Client: The target is ribosomal RNA large subunit methyltransferase H from Caldicellulosiruptor saccharolyticus: MIKVICVGTIKERYFKEAAEEYKKRLSRWTKIEEIEIKEEDENKYRNVEMLLKKEAEKILKHIKEGQYVVVFDINGTQLSSEEFAELLDRKVSKGEEIVFVIGGSNGLADAIKKRANLLISFSKLTFPHQLFRILVYEQIYRGFTIIKGIKYHK

The starting nanobody, numbered sequentially, is: EVQLVESGGGLVQPGRSLTLSCAASGFIISFNFMGWYRQAPGKQRELVAAILGGVIYYADSVKGRFTISRDNAKNSIYLQMNSLRPEDTALYYCAALSLSTDIKGYWGQGTQVTVSS

Structure prediction before any mutation:
Amino acid sequence: MIKVICVGTIKERYFKEAAEEYKKRLSRWTKIEEIEIKEEDENKYRNVEMLLKKEAEKILKHIKEGQYVVVFDINGTQLSSEEFAELLDRKVSKGEEIVFVIGGSNGLADAIKKRANLLISFSKLTFPHQLFRILVYEQIYRGFTIIKGIKYHK
Amino acid sequence: EVQLVESGGGLVQPGRSLTLSCAASGFIISFNFMGWYRQAPGKQRELVAAILGGVIYYADSVKGRFTISRDNAKNSIYLQMNSLRPEDTALYYCAALSLSTDIKGYWGQGTQVTVSS
Repeated sequence: MIKVICVGTIKERYFKEAAEEYKKRLSRWTKIEEIEIKEEDENKYRNVEMLLKKEAEKILKHIKEGQYVVVFDINGTQLSSEEFAELLDRKVSKGEEIVFVIGGSNGLADAIKKRANLLISFSKLTFPHQLFRILVYEQIYRGFTIIKGIKYHK
Repeated sequence: EVQLVESGGGLVQPGRSLTLSCAASGFIISFNFMGWYRQAPGKQRELVAAILGGVIYYADSVKGRFTISRDNAKNSIYLQMNSLRPEDTALYYCAALSLSTDIKGYWGQGTQVTVSS
């Protein structure tokens, strides 16, 4: 089972449709659950640390002790597509749950990064959070195509 | 070796148009992330427009004025910039995130766009 915890809401129709298409494709191979955490309003907080702490509290409610947590962070470890697929295969083939955490516009609190079993970076490139969510789904899908021996390249 | 080469920048008056091009070599652009970033002096680099598969992204500041397109036969992306404003003055970079073999980012050298009277 795969759980994806996302801070923020996809507002644009074509991003929503893309995310739904990936979830549909993945559901044929694994249980997938997406949890959207509402992004905190910057105007309600004195600083970003307080905002992120509130978001972290909401995120942690969806994470159980013993679950394998992967956090996307620009300073994380870069993996090849094959290494990412191997991670997925190890967890899914053992019936284990893997939880992906995607931060909002302001990033993620240190508490979430400390909870993570693995911090991953796709690159030094920066992405709007809606687009980054689509990248994460693309990479998960690509990982399963590698696991299943399906050619997914061009 | 992966290379991204931008062209089409220049000096233009407000309200005019420019088309930027980015030719890629060393990998195939289809089914990978391709984007245009820009950096004004003293500012952080920001994503302006991007293509990933069938998904197109635009920053709010350029929606309705800029159009990204892809030509797979030429292994190139383009940025059509209409109704240019002084605030669009920046160094424009082509960027790619290869998702095919390694997850790796690449940058072009940049092309300058200056919008002034």

Consultant: All structures and binding effects here are computed, with no experimental test behind them.

Client: The first variant changes the nanobody's A to W at position 50 and V to W at position 55. A50 grazes target L131, and V55 rests on target Y14 and F15. What happens?

Consultant: The pair is predicted to diminish binding sharply, leaving no reliable pose. Two bulky rings may overcrowd this patch.

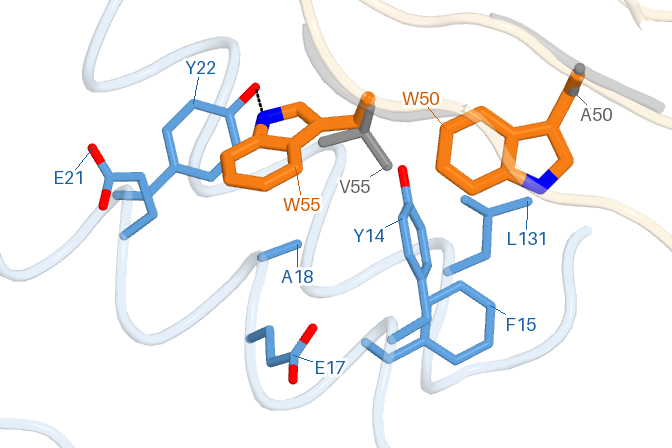
Tryptophans at positions 50 and 55 near target Y14, F15 and L131, with old side chains gray, new ones orange and target residues blue. The close-ups each come from a single predicted structure, whose polar contacts are dashed; the discussion ignores those that don't recur across predictions.

Client: What about G to R at position 53, where glycine makes no steady contact?

Consultant: The modelled interface improves, making this the incumbent. R53 lies against target Y152 and hydrogen-bonds to it, so its reach probably helps.

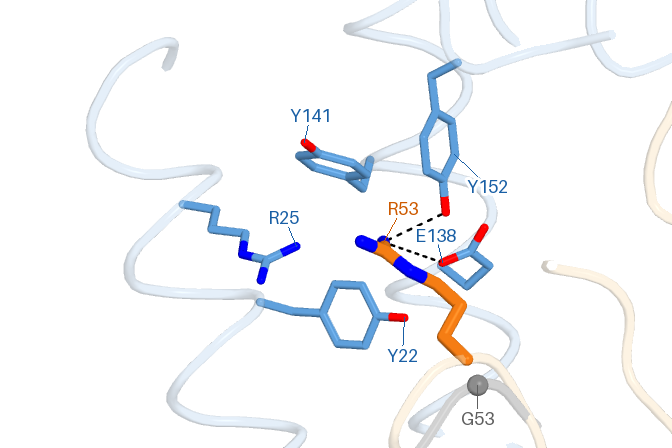
G to R at position 53, near target E138 and Y152.

Client: And R to I at position 53 with I to K at position 56? R53 holds target Y152, while I56 brushes target Y14.

Consultant: This is computed to be very unfavorable. No dependable pose emerges, so contacts cannot show which mutation is responsible.

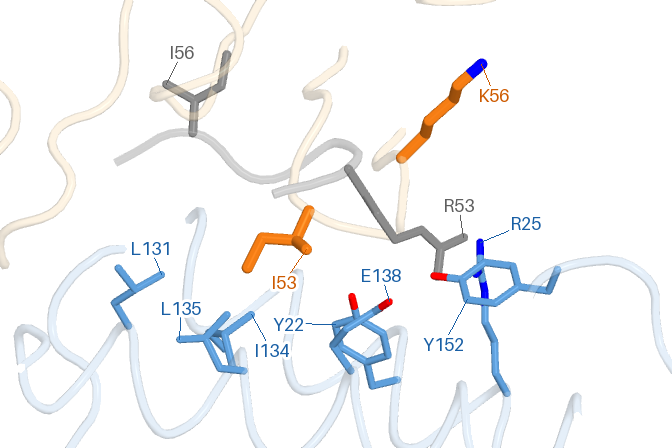
Isoleucine at position 53 and lysine at 56, with target L131, E138 and Y152.

Client: Suppose I to V at position 29, which has no steady contact, accompanies R to G at position 53, beside target Y152?

Consultant: Predicted binding is about unchanged, and the incumbent stays. Neither new residue engages, but binder L99 gains target R142 and binder S100 bonds to the target's K154 backbone, possibly compensating.

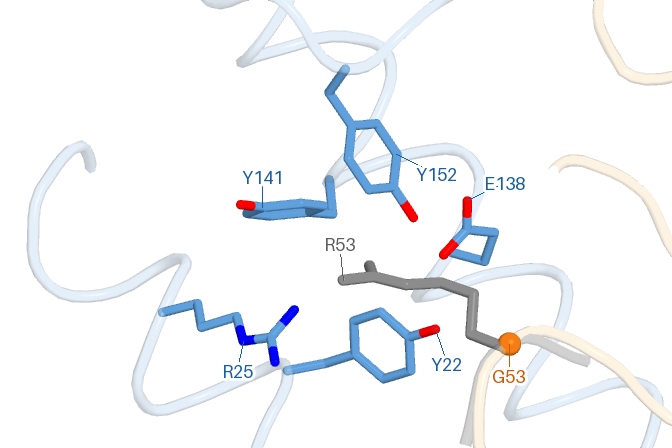
R to G at position 53, near target E138 and Y152.

Client: How does R to Q at position 53, again beside target Y152, compare?

Consultant: The modelled interface holds level, so R53 remains. Q53 hydrogen-bonds to target E138 and Y152, suggesting another long polar side chain can serve.

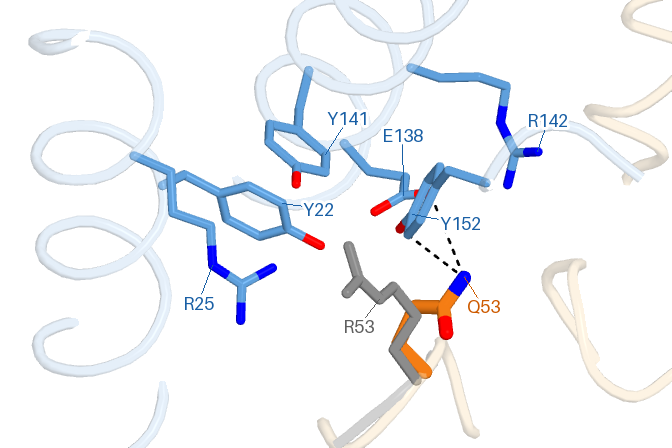
R to Q at position 53, near target E138, R142 and Y152.

Client: Take R to N at position 53 with I to P at position 103. R53 contacts target Y152; I103 touches target F122 and Q139, and its backbone bonds to target Q78.

Consultant: Together they are predicted to diminish binding greatly. Without a trustworthy pose, the cause is unclear.

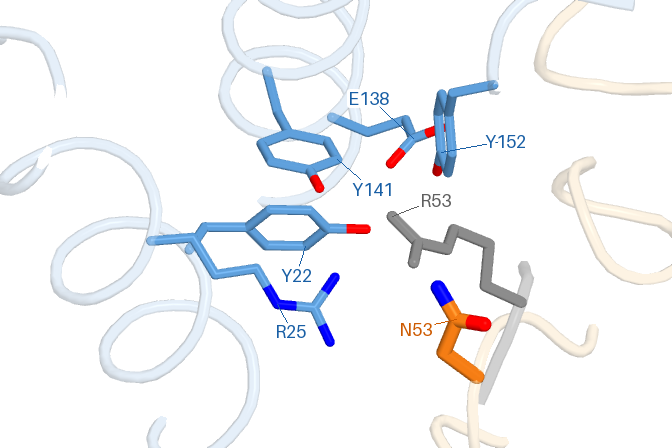
R to N at position 53, with target E138 and Y152.

Client: What of L to V at position 52, which leans on target L135 and E138?

Consultant: The modelled interface deteriorates. V52 touches target L131 and L135, while binder F33 loses target L135. The shorter side chain may fill this hydrophobic patch less well.

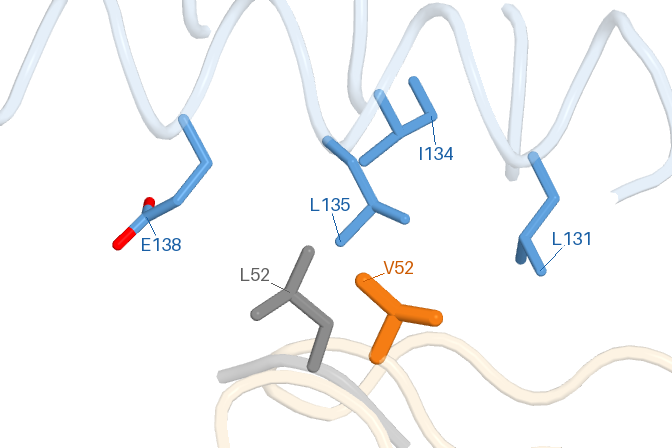
L to V at position 52, near target L131, L135 and E138.

Client: Now I to P at position 103 comes with G to E at position 105. I103 contacts target Q78, F122 and Q139; G105 skims target S123 and L125.

Consultant: This is predicted to boost binding, and both mutations join the incumbent. P103 meets target L79 and S80, while E105 hydrogen-bonds to target Q78 and lies along K124 and L125. Glutamate plausibly fills empty space, though this variant cannot apportion credit.

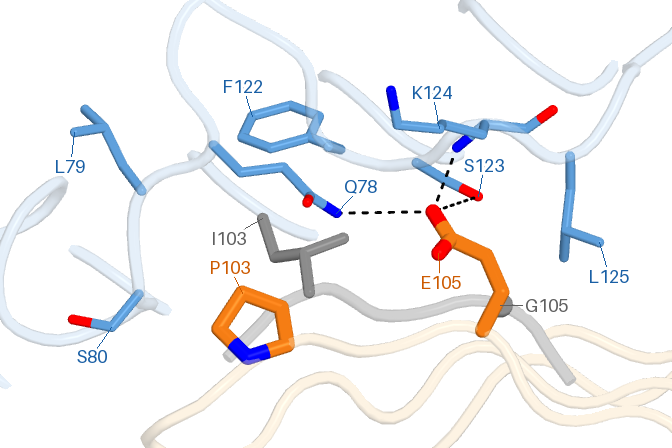
Proline at position 103 and glutamate at 105, near target Q78, L79, S80, K124 and L125.

Client: What about R to W at position 53 with L to Q at position 97? R53 now contacts target E138 and Y152, and L97 touches target S123 and L135.

Consultant: The combination is computed to be strongly unfavorable, with no settled pose. Losing a salt bridge to target E138 or burying a polar group could contribute.

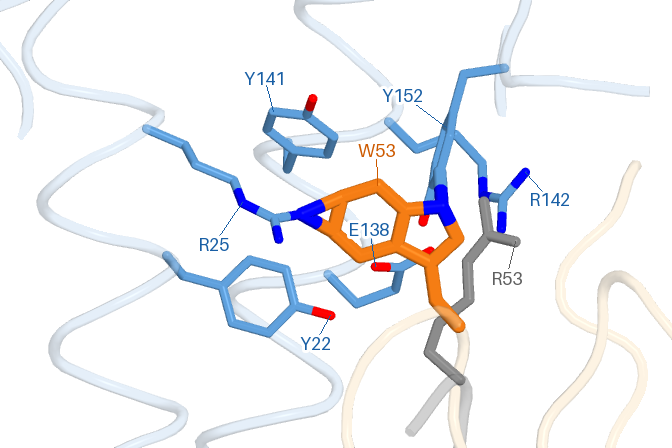
R to W at position 53, with target E138, R142 and Y152.

Client: And N to D at position 32, where asparagine has no lasting contact?

Consultant: The modelled interface improves greatly, and D32 enters the incumbent. It forms a salt bridge with target R142, apparently outweighing repulsion from target E138. Binder K104 also gains hydrogen bonds to the target backbone at L79 and F122.

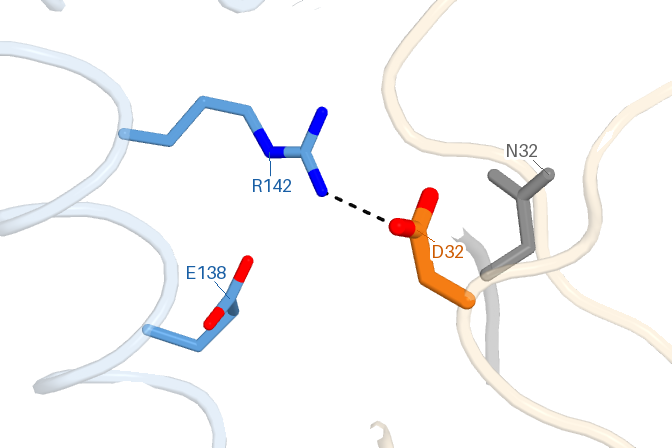
N to D at position 32, near target E138 and R142.

Client: What follows from D to I at position 102, which has no steady partner?

Consultant: It is predicted to diminish binding. I102 reaches target Q78, but binder K104 loses both bonds to the target backbone, probably a poor trade.

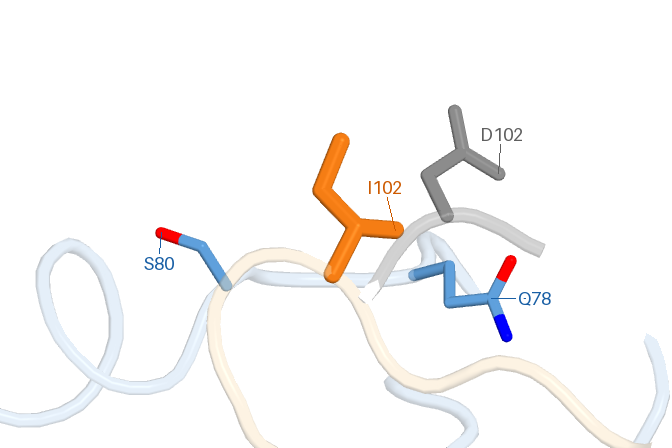
D to I at position 102, near target Q78 and S80.

Client: Consider E to G at position 105. E105 now lies along target S123, K124 and L125, hydrogen-bonding to the first two.

Consultant: The modelled interface deteriorates severely. G105 only grazes target S123, and binder K104 loses its bonds to the target backbone. This isolates the glutamate's value, which may include steadying the surrounding loop.

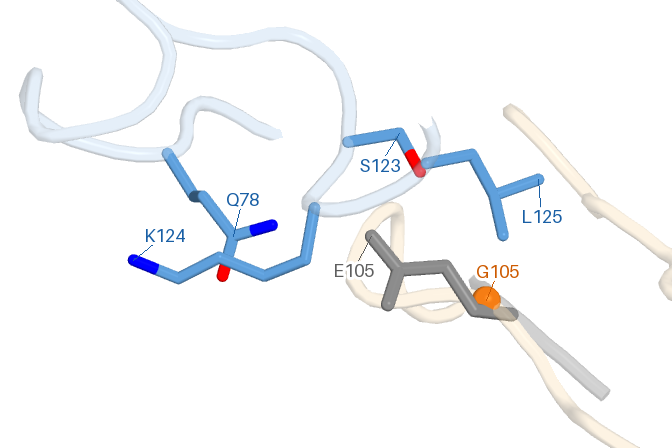
E to G at position 105, near target S123, K124 and L125.

Client: How about D to W at position 32 with L to Q at position 99? D32 pairs with target R142; L99 touches target Q139 and R142, and its backbone bonds to target S81.

Consultant: That is computed to be highly unfavorable. No convincing pose results, so lost charge pairing and packing are only possible explanations.

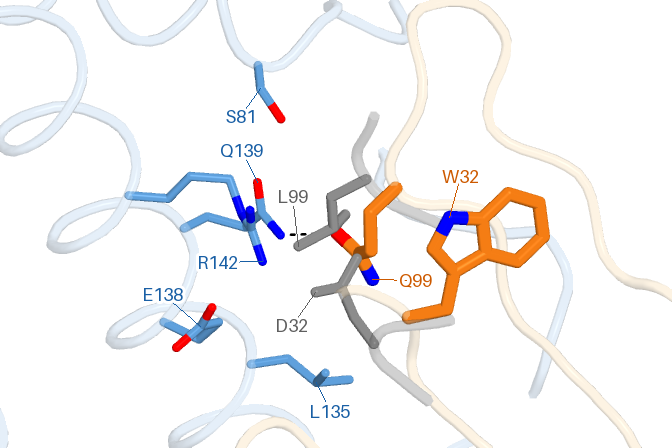
Tryptophan at position 32 and glutamine at 99, with target S81, Q139 and R142.

Client: And D to W at position 32 alone, opposite target R142?

Consultant: It too is predicted to diminish binding steeply. W32 finds no steady contact, supporting the inference that the salt bridge matters.

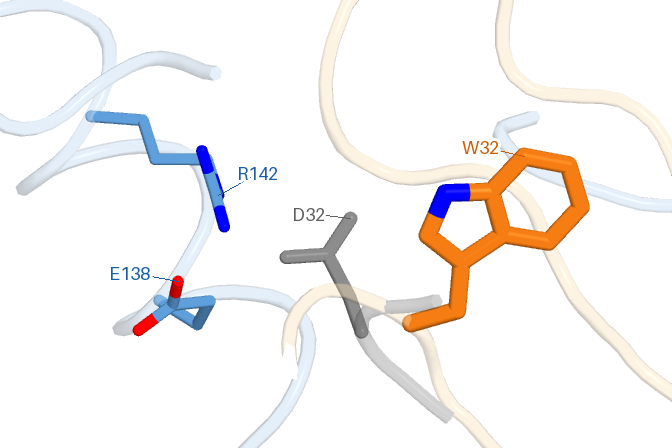
D to W at position 32, near target E138 and R142.

Client: Next is V to F at position 55 with L to S at position 99. V55 sits on target Y14 and F15, and L99 on target Q139 and R142.

Consultant: The modelled interface deteriorates markedly. F55 contacts target Y14, A18 and Y22 but leaves F15. S99 hydrogen-bonds to target R142 and H153 but lacks leucine's packing. Either shift could be costly.

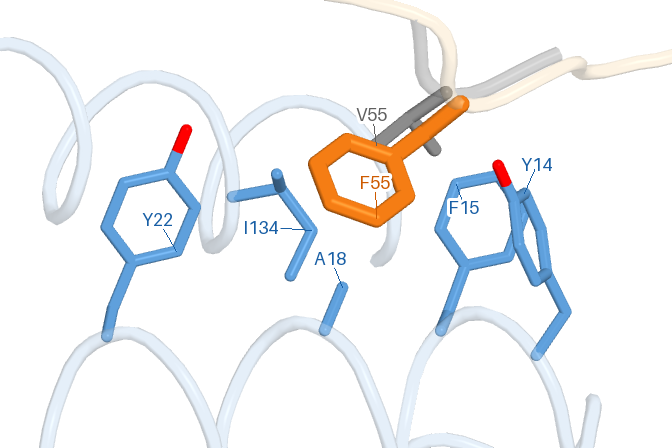
V to F at position 55, near target Y14, F15, A18 and Y22.

Client: From those same contacts, what about V to L at position 55 with L to W at position 99?

Consultant: This is computed to be roughly neutral, so the incumbent stands. L55 keeps target Y14 and F15 and adds I134. W99 covers target L135, Q139 and R142 and bonds to the F122 backbone. Larger hydrophobic residues seem acceptable when the existing packing survives.

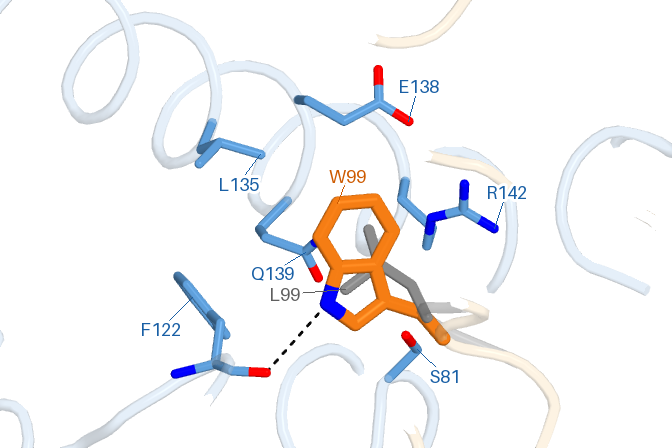
L to W at position 99, near target F122, L135, Q139 and R142.

Client: Suppose R to N at position 53 joins E to G at position 105? R53 engages target E138 and Y152, and E105 spans target S123 to L125.

Consultant: The pair is predicted to diminish binding heavily. N53 hydrogen-bonds only to target E138, and G105 hardly reaches target S123. Removing the glutamate is very costly alone, so asparagine's share is uncertain.

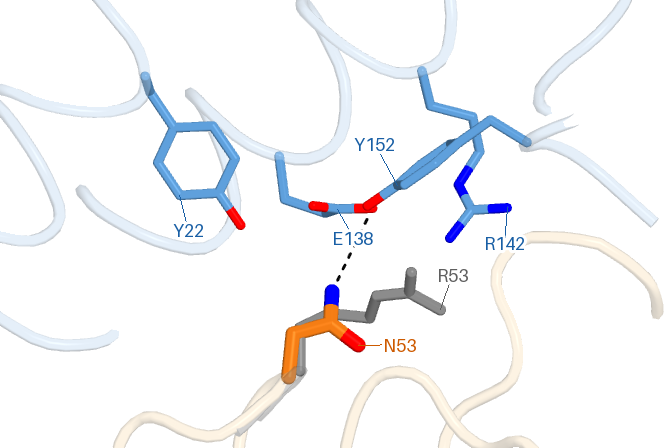
R to N at position 53, near target E138, R142 and Y152.

Client: What of F to V at position 33 with A to Y at position 96? F33 presses on target L125 and F127, while A96 brushes target L125.

Consultant: This variant is computed to be very unfavorable. V33 scarcely reaches the target, Y96 makes no steady contact, and binder D32 loses its salt bridge. Lost aromatic packing or tyrosine's bulk may be responsible.

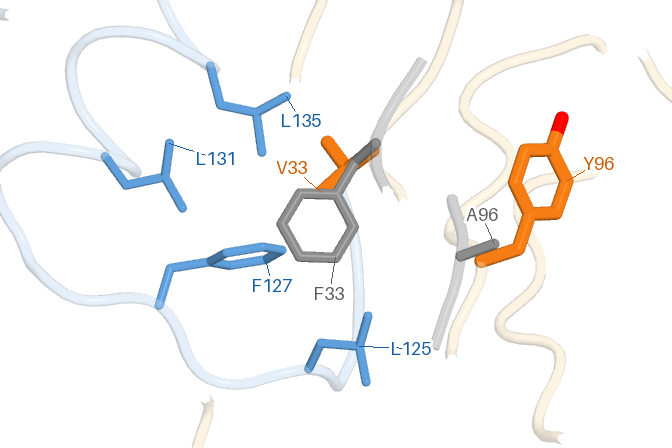
Valine at position 33 and tyrosine at 96, near target L125, F127 and L135.

Client: And Y to G at position 57, whose ring lies against target F15, P128 and L131?

Consultant: The modelled interface deteriorates sharply. G57 retains only a faint touch on target F15, probably leaving that hydrophobic patch uncovered.

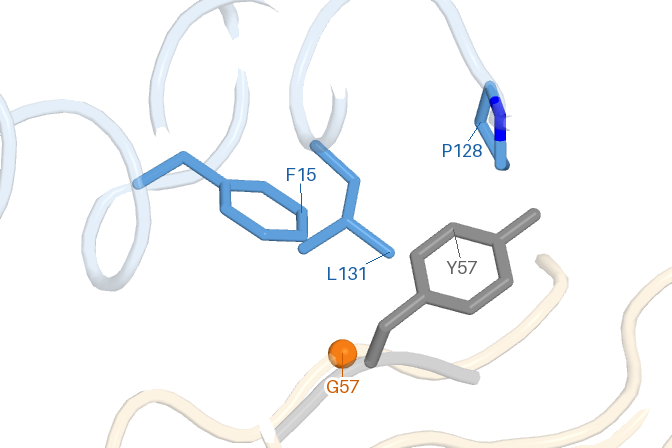
Y to G at position 57, near target F15, P128 and L131.

Client: Which design ranks highest overall?

Consultant: The incumbent, carrying D32, R53, P103 and E105, is predicted to bind far better than the start: EVQLVESGGGLVQPGRSLTLSCAASGFIISFDFMGWYRQAPGKQRELVAAILRGVIYYADSVKGRFTISRDNAKNSIYLQMNSLRPEDTALYYCAALSLSTDPKEYWGQGTQVTVSS

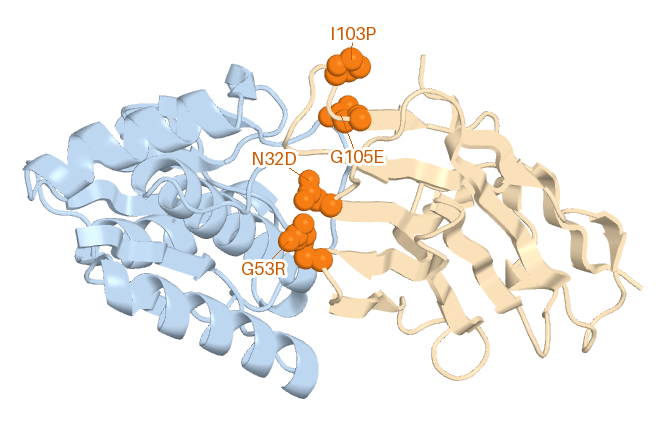
The final complex, with the target pale blue, the binder pale orange and side chains that differ from the start as orange spheres.

Client: What does this target want from a binder?

Consultant: The predictions favor a hydrophobic core: aromatic Y57 on target F15, P128 and L131, leucine over valine at position 52, and probably F33 on target L125 and F127. Around it, they favor two acidic binder residues, D32 opposite target R142 and E105 along target S123 to L125.

Binder position 53 suits arginine or glutamine near target E138 and Y152, although glycine ties in one paired variant. Judging only from paired mutations, position 55 accepts valine or leucine, and position 99 leucine or tryptophan. The contribution of binder P103 remains unresolved.

The predictions argue against glycine at binder position 57 or 105, tryptophan at 32 and isoleucine at 102. Less certainly, they disfavor polar replacements at 97 or 99 and, as a pair, tryptophans at 50 and 55.